# Supplementary Note: Side-Chain Changes in a Nanobody Facing a Helical Site on a DUF1993 Domain-Containing Protein

## The site and the starting point

The site poses a mixed chemical problem. Its helices offer phenylalanine, methionine, leucine and tryptophan side chains that favor nonpolar partners, but arginines and histidines sit among them, and the neighboring loops and strands add acidic residues and exposed backbone. A binder must cover the greasy surface without burying charge or leaving polar groups unpaired.

The target is the DUF1993 domain-containing protein from Halieaceae, and the binder is a nanobody. All structures and outcomes here were computed; none was measured. Residues are numbered sequentially along each chain as shown.

Target sequence: MSLSFYDATVKPLIATIKNLQRVMKVGQRHITEQSLDEQALLNAQLFHDMFDLRTQIFAVQMLAGHQGALRIAGISPTATGAIESFADVDATLVTLLDDLKRIDAEAYEHRMNEPVQCDLPIGSAHFNTALEHMQQWVMPHTFFHVTTAYNILRHKGVPLGKSDFLGMVNMRLEK

Starting nanobody sequence: QVQLVESGGGLVQPGRSLRLSCAASGYTISLAFMAWYRQAPGKQRELVASILDPLITFYADSVKGRFTISRDNGKNTVYLQMNSLKPEDTAVYYCNVRERNYWGQGTQVTVSS

The predicted pose of the binder on its target:
Amino acid sequence: MSLSFYDATVKPLIATIKNLQRVMKVGQRHITEQSLDEQALLNAQLFHDMFDLRTQIFAVQMLAGHQGALRIAGISPTATGAIESFADVDATLVTLLDDLKRIDAEAYEHRMNEPVQCDLPIGSAHFNTALEHMQQWVMPHTFFHVTTAYNILRHKGVPLGKSDFLGMVNMRLEK
Amino acid sequence: QVQLVESGGGLVQPGRSLRLSCAASGYTISLAFMAWYRQAPGKQRELVASILDPLITFYADSVKGRFTISRDNGKNTVYLQMNSLKPEDTAVYYCNVRERNYWGQGTQVTVSS
């Protein structure tokens, strides 16, 4: 039985975004417990020319949703507002997850081999298939920003570990 | 204080082009999530285009292939190039910093014969 286009692309994105949601909730609890400045965390950067935390969340939304799976599925993204709090981060991620879960896997499968064209300021980018676009562009690009958000929080002292990032994994440990 | 100032609007015939500019001051846009919205009379404001960096952009279906968003970091300015304009593009166009609730005053675009 072959792996469907949905299972190869959308499911991993949903899992990663759910894990990001968990990571952000750990950050939110840390702010409350330590009486920290929420804006200081939202404005934090790993380096001066890298996006801050709030903008990393928008990058995930843009890549996984607007430019990625929702575009291929032909679904208009649900509007979200500015991010001025960790509650707004959660609202943004919930909206993105709800939109992704509305993708009809069968209709999505029929789009797998369609070419994708992105109009960029530097010219038109072309991918031969939606599968290539999702696997080579959308997914690794999304993972980059999810990981960067984790690392910003960790760098700022939020008590995160890899288990918070990975979530539930199907493995059996054997000594 | 942050200011976003839109310019380049006007009255044009269908099929023509306009280039909107949004000059930012008090805020560096090179790492910002910038967007153009529009609002026609009696309608809700809608997202037209947005840019996070040159490789991460979004366009509403109604403008795909006709409009291009871009940014000049040296001038701290975002642009919207609008080609093949239609009467349906008539609206006030607003520049916005998506991750913040900050807006410009808008620039009117009118497309009519």

In the starting model, the first binding loop (CDR1) placed Leu31 against target Asp49, Met50 and Phe51, and Phe33 against target Phe58 and Met62. In CDR2, Leu52 met target Phe51, Thr55 and Ala59, Leu55 met target Trp137, and Ile56 met target Met62, Leu63 and His141. In CDR3, Arg98 hydrogen-bonded to target Thr80, while Glu99 bonded to target Thr55 and lay against target Arg54 and Phe58. Each design below is compared with the baseline, the best design up to that point.

## Arginine 98 to asparagine

This design changed arginine 98 to asparagine in CDR3. Provided the change was present, the binder's hold on the target was predicted to loosen greatly, and the baseline stayed as it was. Arg98 had hydrogen-bonded to target Thr80. Asparagine is shorter and uncharged, but the model gave it no reliable position, so the contacts cannot say why the design fell so far.

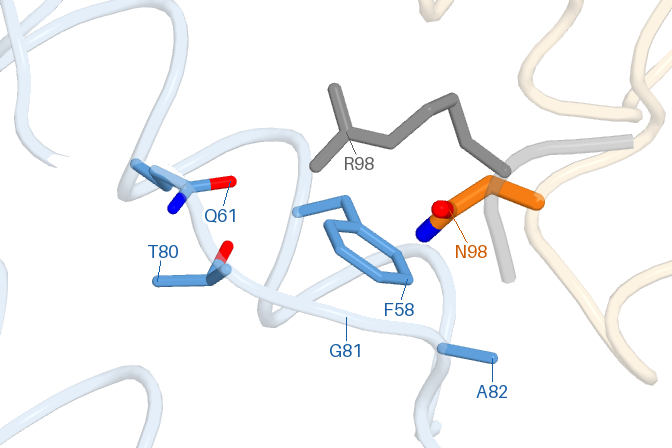
Arginine 98 to asparagine, laid onto the earlier design's pose, with the old side chain in gray, the new one in orange and target residues including Phe58, Thr80 and Ala82 in blue. The close-ups each come from a single predicted structure, whose polar contacts are dashed; a bond that most other predictions lack is treated as absent in the text.

## Glutamate 99 to valine

The next change, glutamate 99 to valine, was also in CDR3. Introducing it was predicted to lower the binder's affinity for the target, and it was not kept. Val99 still lay against target Arg54 and Phe58 and kept the backbone-to-backbone hydrogen bond with target Ile83. What disappeared was the side-chain hydrogen bond to target Thr55. Valine cannot form such a bond, which probably explains at least part of the loss, even though Leu55, Thr57 and Arg98 of the binder each gained a contact.

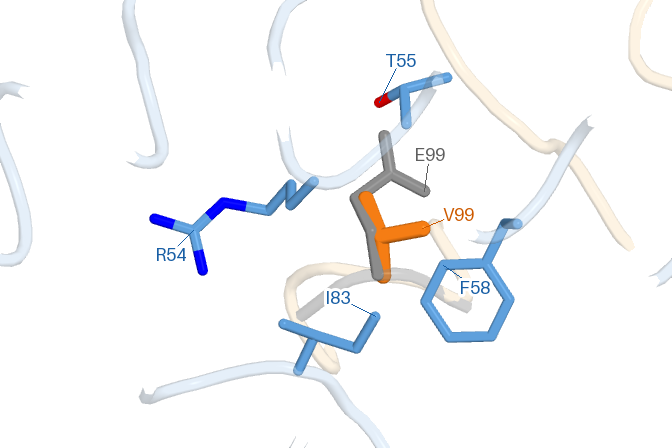
Glutamate 99 to valine, beside target Arg54, Thr55, Phe58 and Ile83.

## Leucine 52 to isoleucine and leucine 55 to methionine

This design carried two CDR2 changes, leucine 52 to isoleucine and leucine 55 to methionine. With both in place, the binder was expected to bind the target less readily, and the baseline was retained. Ile52 gave up target Thr55 but reached target Phe58 and Met62. Met55 kept target Trp137 and added Leu120 and Ile122, while the backbone hydrogen bond from position 55 to target Gln67 was lost. All these side chains are nonpolar, and the contacts gained and lost do not clearly explain the decline. Nor can it be assigned to either change.

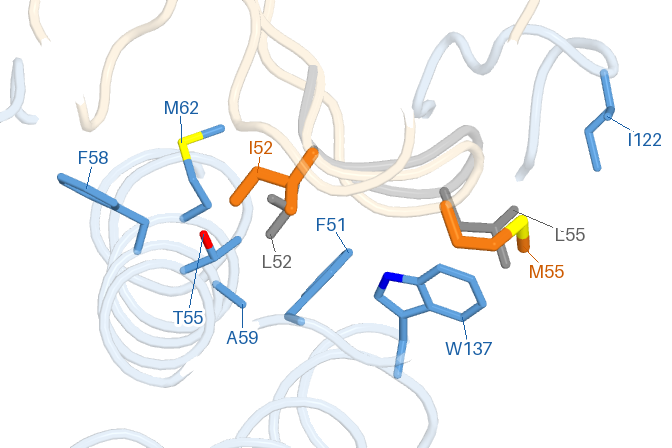
Leucine 52 to isoleucine and leucine 55 to methionine, near target Phe51, Phe58, Met62, Ile122 and Trp137.

## Phenylalanine 58 to tyrosine

Phenylalanine 58 to tyrosine, in CDR2: binding was predicted to hold about steady against the baseline, which was left unchanged. The binder's Phe58 had rested against target Met62 and His66. Tyr58 kept both and also touched target Pro77, while Thr57 gained a backbone hydrogen bond to target Gln67. The likely reason for the small effect is that tyrosine preserves the aromatic ring. Its added hydroxyl formed no hydrogen bond with the target in the model.

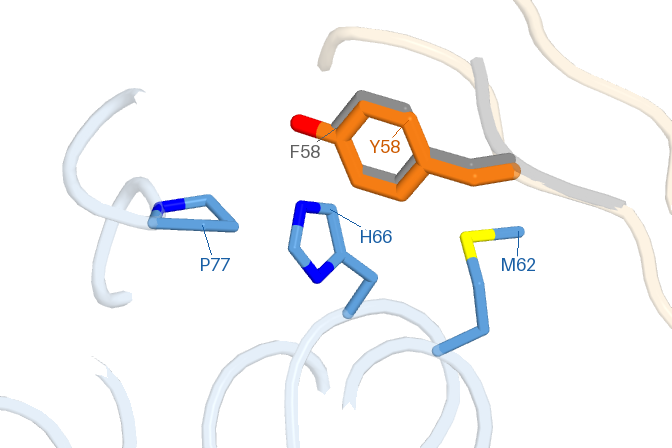
Phenylalanine 58 to tyrosine, beside target Met62, His66 and Pro77.

## Isoleucine 56 to leucine and arginine 98 to lysine

Here isoleucine 56 became leucine in CDR2 and arginine 98 became lysine in CDR3. Provided both were present, the binder's hold on the target was predicted to loosen, and neither was carried forward. Leu56 touched the same target residues as before: Met62, Leu63 and His141. Lys98 kept the positive charge but lost the hydrogen bond to target Thr80 and made only marginal contact there. The binder's Phe58 also drew away from target Met62. The visible losses lie away from position 56, but the paired test cannot clear that change of blame.

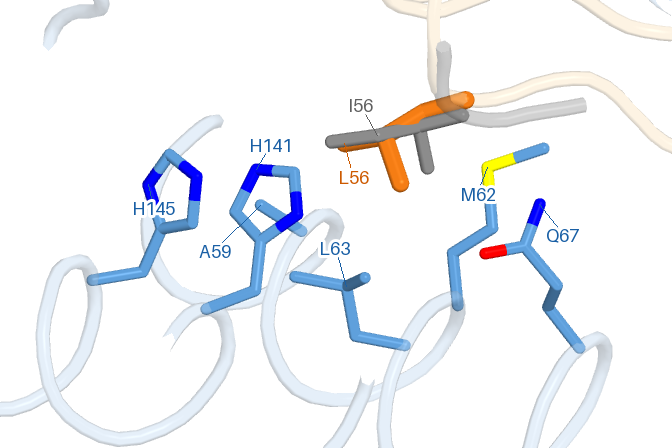
Isoleucine 56 to leucine, near target Met62, Leu63, His141 and His145.

## Leucine 55 to tyrosine and glutamate 99 to leucine

This design combined leucine 55 to tyrosine in CDR2 with glutamate 99 to leucine in CDR3. Introducing the pair was predicted to lower the binder's affinity for the target, so the baseline stood. Tyr55 touched target Ile122, Trp137 and His141, but the backbone hydrogen bond to target Gln67 was gone. Leu99 made broad nonpolar contact with target Arg54, Thr55, Phe58 and Ile83, yet could not replace the side-chain hydrogen bond to Thr55. That missing bond is a plausible contributor, as it was with valine, though the two changes were not separated. A new salt bridge between the binder's Arg100 and target Glu84 did not rescue the design.

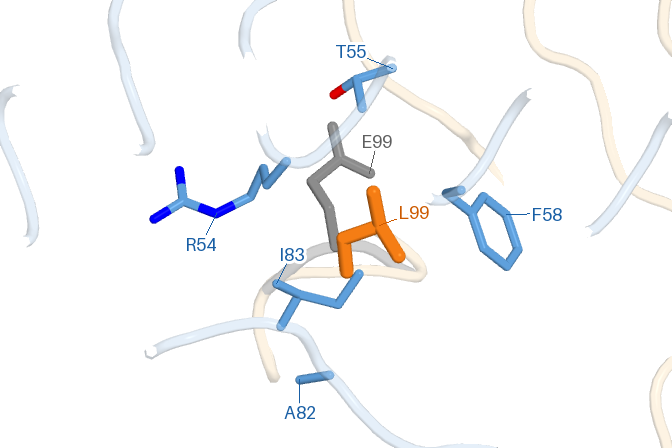
Glutamate 99 to leucine, beside target Arg54, Thr55, Phe58, Ala82 and Ile83.

## Arginine 98 to proline

Arginine 98 was next changed to proline. With this change, the binder was predicted to bind the target more readily, and the design became the new baseline. The hydrogen bond to target Thr80 was lost, and Pro98 instead lay against target Phe58. Elsewhere, the binder's Phe33 gained target Thr55 and Ala59, and Ile51 gained Pro121, while Leu31, Leu52 and Leu55 each gave up a contact. A likely reason for the gain is that a nonpolar side chain suits target Phe58 better than a charged one.

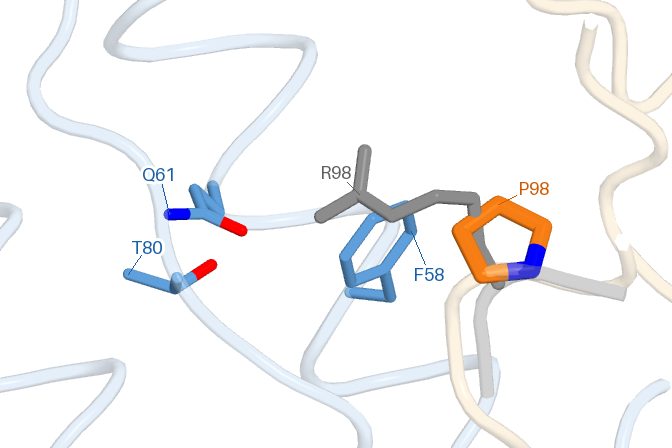
Arginine 98 to proline, near target Phe58, Gln61 and Thr80.

## Alanine 32 to glutamate, proline 54 to glutamate and glutamate 99 to glutamine

Alanine 32 to glutamate in CDR1, proline 54 to glutamate in CDR2 and glutamate 99 to glutamine in CDR3: together, these were predicted to improve binding over the baseline, and all three were carried forward. Gln99 kept the side-chain hydrogen bond to target Thr55 and the backbone bond to Ile83, now without a negative charge. Glu54 still touched target Ile122. Glu32 sat near target Asp52, a pairing of like charges that would not be expected to help. The binder's Arg100 gained a hydrogen bond to target Asn43 and a salt bridge with Asp52. These new polar contacts may have contributed, but no single change can be given the credit.

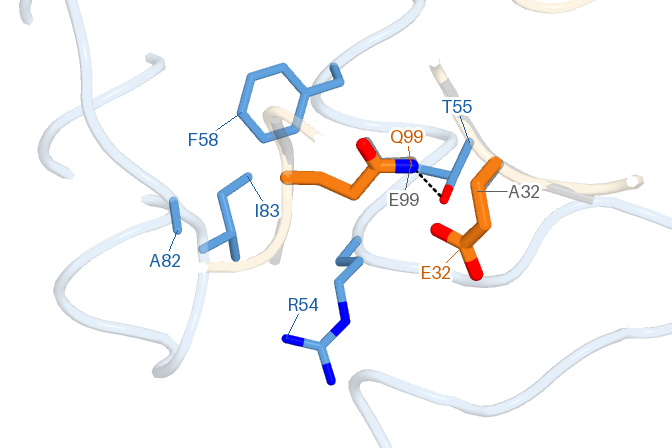
Glutamate 99 to glutamine and alanine 32 to glutamate, with target Arg54, Thr55, Phe58, Ala82 and Ile83.

## Glutamate 32 to proline, leucine 55 to methionine and glutamine 99 to arginine

This design changed glutamate 32 to proline, leucine 55 to methionine and glutamine 99 to arginine. Provided all three were present, the binder's hold on the target was predicted to loosen greatly, and the baseline was kept. None of the new side chains had a dependable position, so their contacts cannot be read. One possible reason is that Arg99 would bring positive charge toward target Arg54, which Gln99 had touched. The design does not show how much each change mattered.

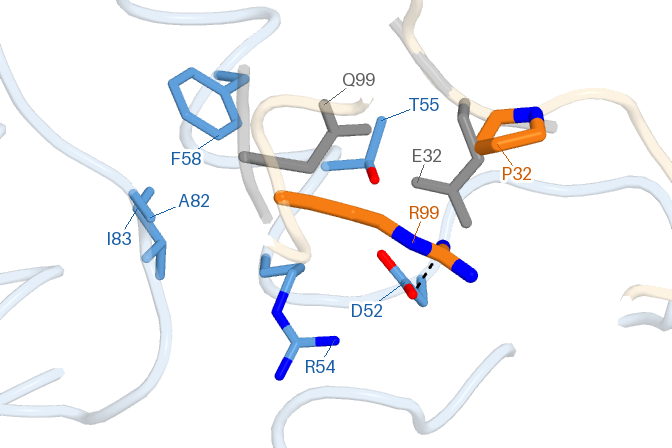
Glutamine 99 to arginine and glutamate 32 to proline, near target Asp52, Arg54, Thr55, Phe58 and Ile83.

## Phenylalanine 58 to glutamine

Phenylalanine 58 was then changed to glutamine. Introducing this change was predicted to lower the binder's affinity for the target, and it was not adopted. Gln58 gained a hydrogen bond to target His66 while still resting against it. The binder's Phe33, however, lost target Thr55 and Ala59, even as Leu52, Ile56 and Ser70 picked up contacts. The likeliest reading is that the lost aromatic ring was worth more than the new hydrogen bond.

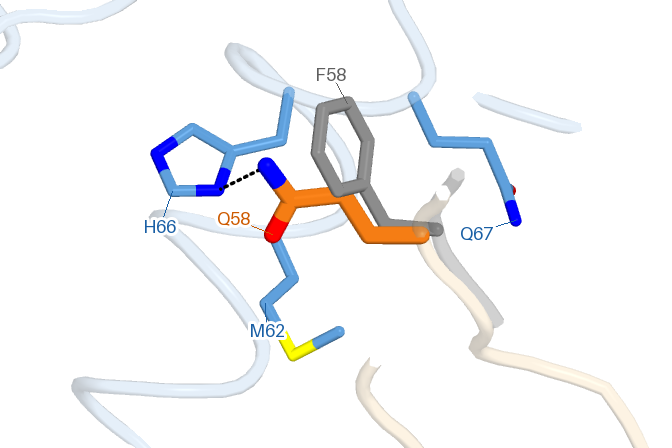
Phenylalanine 58 to glutamine, beside target Met62, His66 and Gln67.

## Proline 98 to asparagine

This design put asparagine at position 98 in place of the baseline's proline. With it, the binder was expected to bind the target far less readily, and proline was retained. Asn98 still touched target Phe58, so the direct contact does not account for so large a drop. The binder's Phe33 lost target Thr55 and Ala59, while Leu52 and Ile56 each gained a contact. A polar amide is probably a poorer match than proline for the nonpolar ring of Phe58.

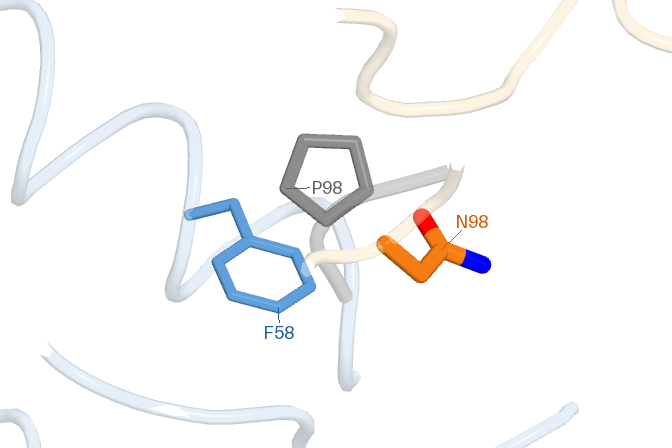
Proline 98 to asparagine, beside target Phe58.

## Phenylalanine 58 to tyrosine, on the newer baseline

Phenylalanine 58 to tyrosine, now tested with Pro98 and Gln99 present: binding was again predicted to hold about steady, and phenylalanine stayed in the baseline. Tyr58 kept target His66 and added Met62, and the binder's Asn101 came to touch target Ala82. As before, the preserved aromatic ring probably explains why so little changed.

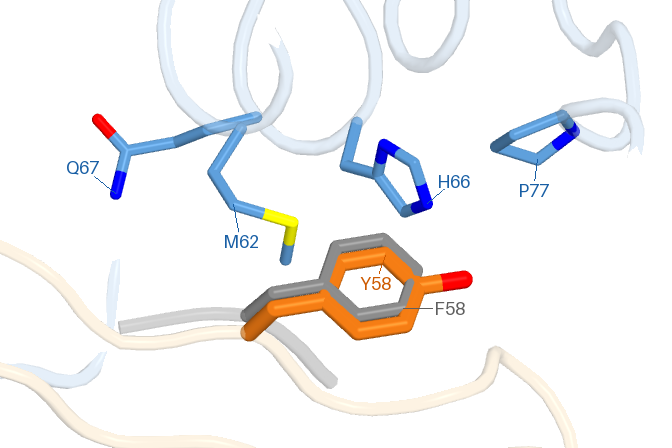
Phenylalanine 58 to tyrosine on the newer baseline, near target Met62, His66, Gln67 and Pro77.

## Tyrosine 59 to asparagine

This change replaced tyrosine 59, at the end of CDR2, with asparagine. Provided it was present, the binder's hold on the target was predicted to loosen, and tyrosine was kept. Tyr59 had lain against target Asp119, whereas Asn59 made only slight contact with it. The smaller side chain, which has no aromatic ring, probably covers less of this strand. The binder's Ile56 gained target His145, but Phe33 lost Thr55.

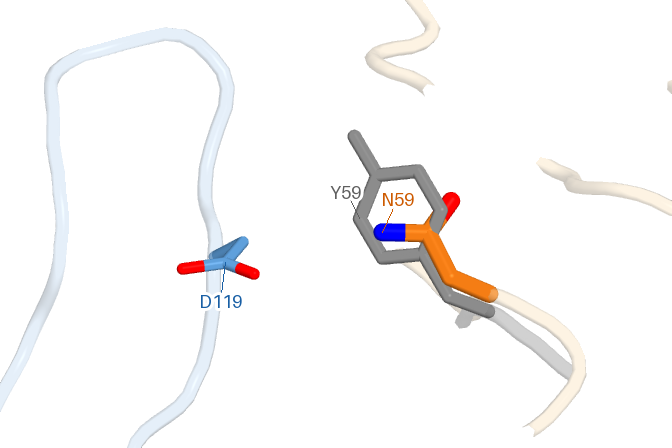
Tyrosine 59 to asparagine, beside target Asp119.

## Leucine 52 to threonine, leucine 55 to glutamine and threonine 57 to leucine

Three CDR2 positions changed together: leucine 52 to threonine, leucine 55 to glutamine and threonine 57 to leucine. Introducing them was predicted to lower the binder's affinity for the target greatly, and none was kept. In the baseline, Leu52 met target Phe51 and Thr55, Leu55 met Trp137 and His141, and Thr57 hydrogen-bonded to the backbone of Asp119. The new side chains had no trustworthy position. Polar groups at 52 and 55 are probably a poor match for those aromatic neighbors, but the share of each change is unknown.

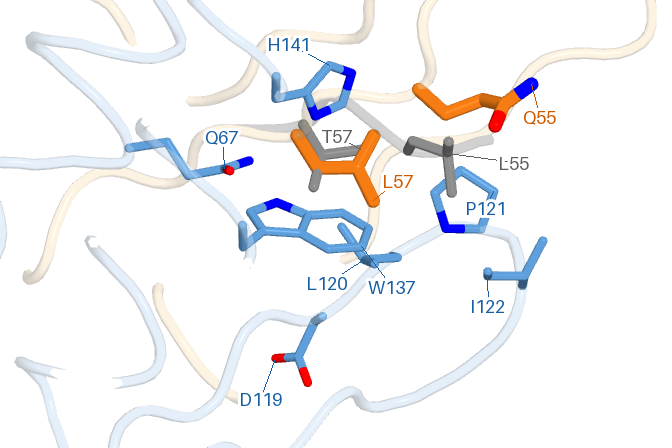
Leucine 55 to glutamine and threonine 57 to leucine, laid onto the earlier design's pose near target Gln67, Asp119, Pro121, Trp137 and His141.

## Threonine 57 to tyrosine

Threonine 57 alone was changed to tyrosine. With this change, the binder was predicted to bind the target far less readily, and the baseline remained. Tyr57 kept its backbone hydrogen bond to target Gln67 and touched Leu120 and Pro121, but the side-chain bond to the backbone of Asp119 was lost. The much larger side chain is probably a poor fit here, despite its added contact.

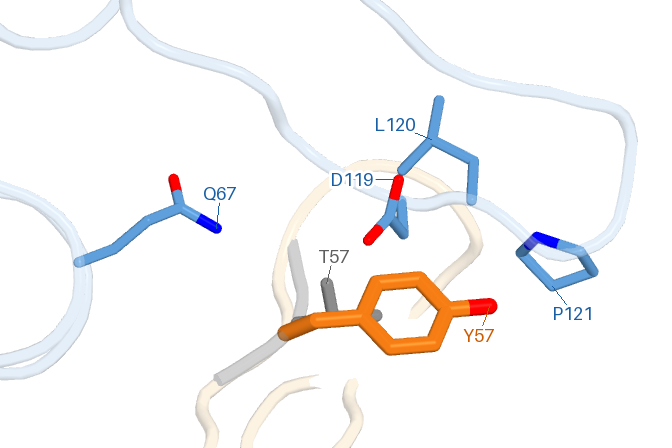
Threonine 57 to tyrosine, beside target Gln67, Asp119, Leu120 and Pro121.

## Threonine 57 to valine, phenylalanine 58 to tyrosine and proline 98 to valine

Threonine 57 to valine, phenylalanine 58 to tyrosine and proline 98 to valine: as a set, these were predicted to weaken binding relative to the baseline, which did not change. Val57 kept target Pro121 but lost both hydrogen bonds made by Thr57. Val98 still touched target Phe58, and Tyr58 reached Met62 and Pro77 as well as His66. Tyrosine 58 had made little difference on its own, so it is an unlikely main cause. Valine 57 and valine 98 cannot be told apart here.

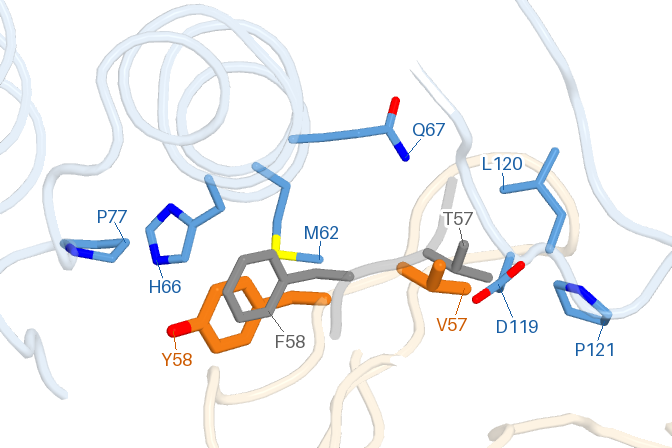
Threonine 57 to valine and phenylalanine 58 to tyrosine, near target Met62, His66, Pro77, Asp119 and Pro121.

## Phenylalanine 33 to leucine and threonine 57 to valine

This design paired phenylalanine 33 to leucine in CDR1 with threonine 57 to valine in CDR2. Provided both were present, the binder's hold on the target was predicted to tighten, and both entered the baseline. Leu33 kept target Phe58 and Met62 but gave up Thr55 and Ala59. The binder's Leu52 added Phe58, Ala59 and Met62 to its contacts. Val57 lost the side-chain bond to Asp119 but this time kept the backbone bond to Gln67. Leucine's smaller size may have made room for Leu52, though the gain belongs to the pair.

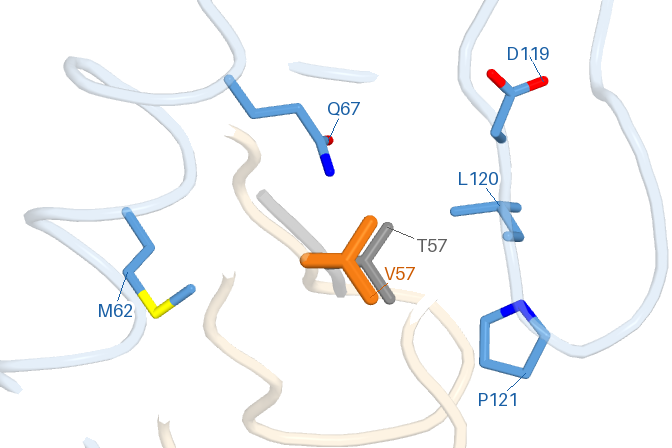
Threonine 57 to valine, beside target Met62, Gln67, Asp119, Leu120 and Pro121.

## Leucine 31 to isoleucine

The last change was leucine 31 to isoleucine in CDR1. Introducing it was predicted to lower the binder's affinity for the target greatly, and leucine was retained. Leu31 had touched target Asp49 and Phe51; Ile31 kept only Phe51. The two side chains match in size and polarity, so the difference presumably lies in their shape, but one lost contact does not explain so large a fall.

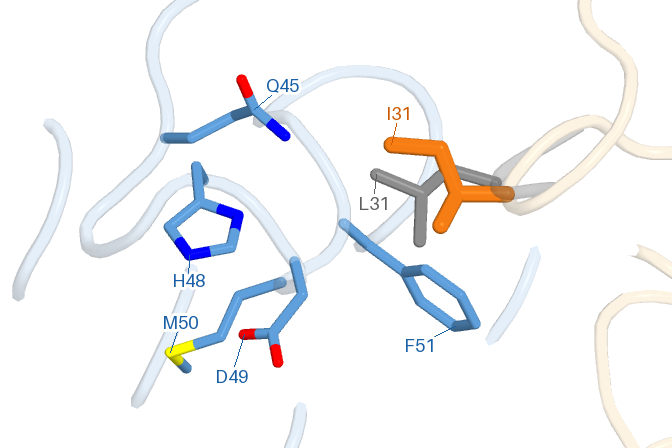
Leucine 31 to isoleucine, near target Gln45, His48, Asp49, Met50 and Phe51.

## The final design

The best design overall was therefore the one that introduced leucine 33 and valine 57. It was predicted to bind far better than the starting nanobody, from which it differs by Glu32, Leu33, Glu54, Val57, Pro98 and Gln99.

Final nanobody sequence: QVQLVESGGGLVQPGRSLRLSCAASGYTISLELMAWYRQAPGKQRELVASILDELIVFYADSVKGRFTISRDNGKNTVYLQMNSLKPEDTAVYYCNVPQRNYWGQGTQVTVSS

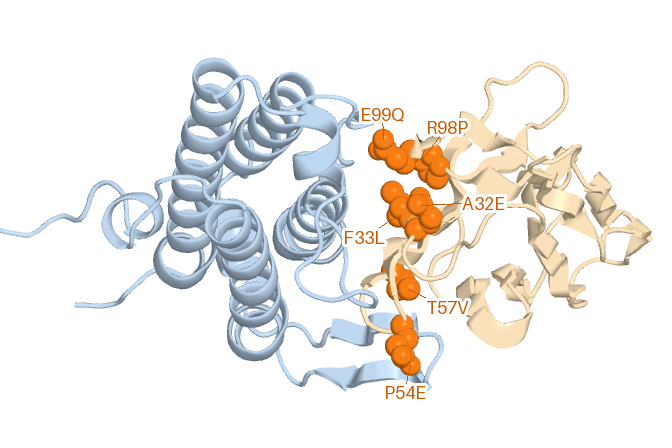
The whole final complex, with the target in pale blue, the binder in pale orange and the side chains that differ from the start as orange spheres.

## What this target wants from a binder

The predictions favor a nonpolar core built from CDR1 and CDR2. Leu31, Leu33, Leu52, Leu55 and Ile56 cover target residues from Phe51 through Met62 to Trp137 and His141. Leucine at 31 is the best supported, since isoleucine alone was predicted to be much worse. The replacements tried at 52, 55 and 56 all came in weaker designs, but always alongside other changes, so the advice to keep those residues is more tentative.

Position 58 wants an aromatic ring: phenylalanine and tyrosine were nearly interchangeable, while glutamine was worse. Position 59 favors tyrosine over asparagine beside target Asp119. Position 57 seems to want a compact side chain. Tyrosine was strongly disfavored, and valine appeared in both a weaker and a stronger combination.

In CDR3, position 98 favors proline near target Phe58, and asparagine should be avoided. Position 99 favors a side chain that can hydrogen-bond without a positive charge. Valine was worse, leucine and arginine appeared only in weaker combinations, and glutamine arrived in a stronger one. The separate value of Glu32 and Glu54 remains unknown.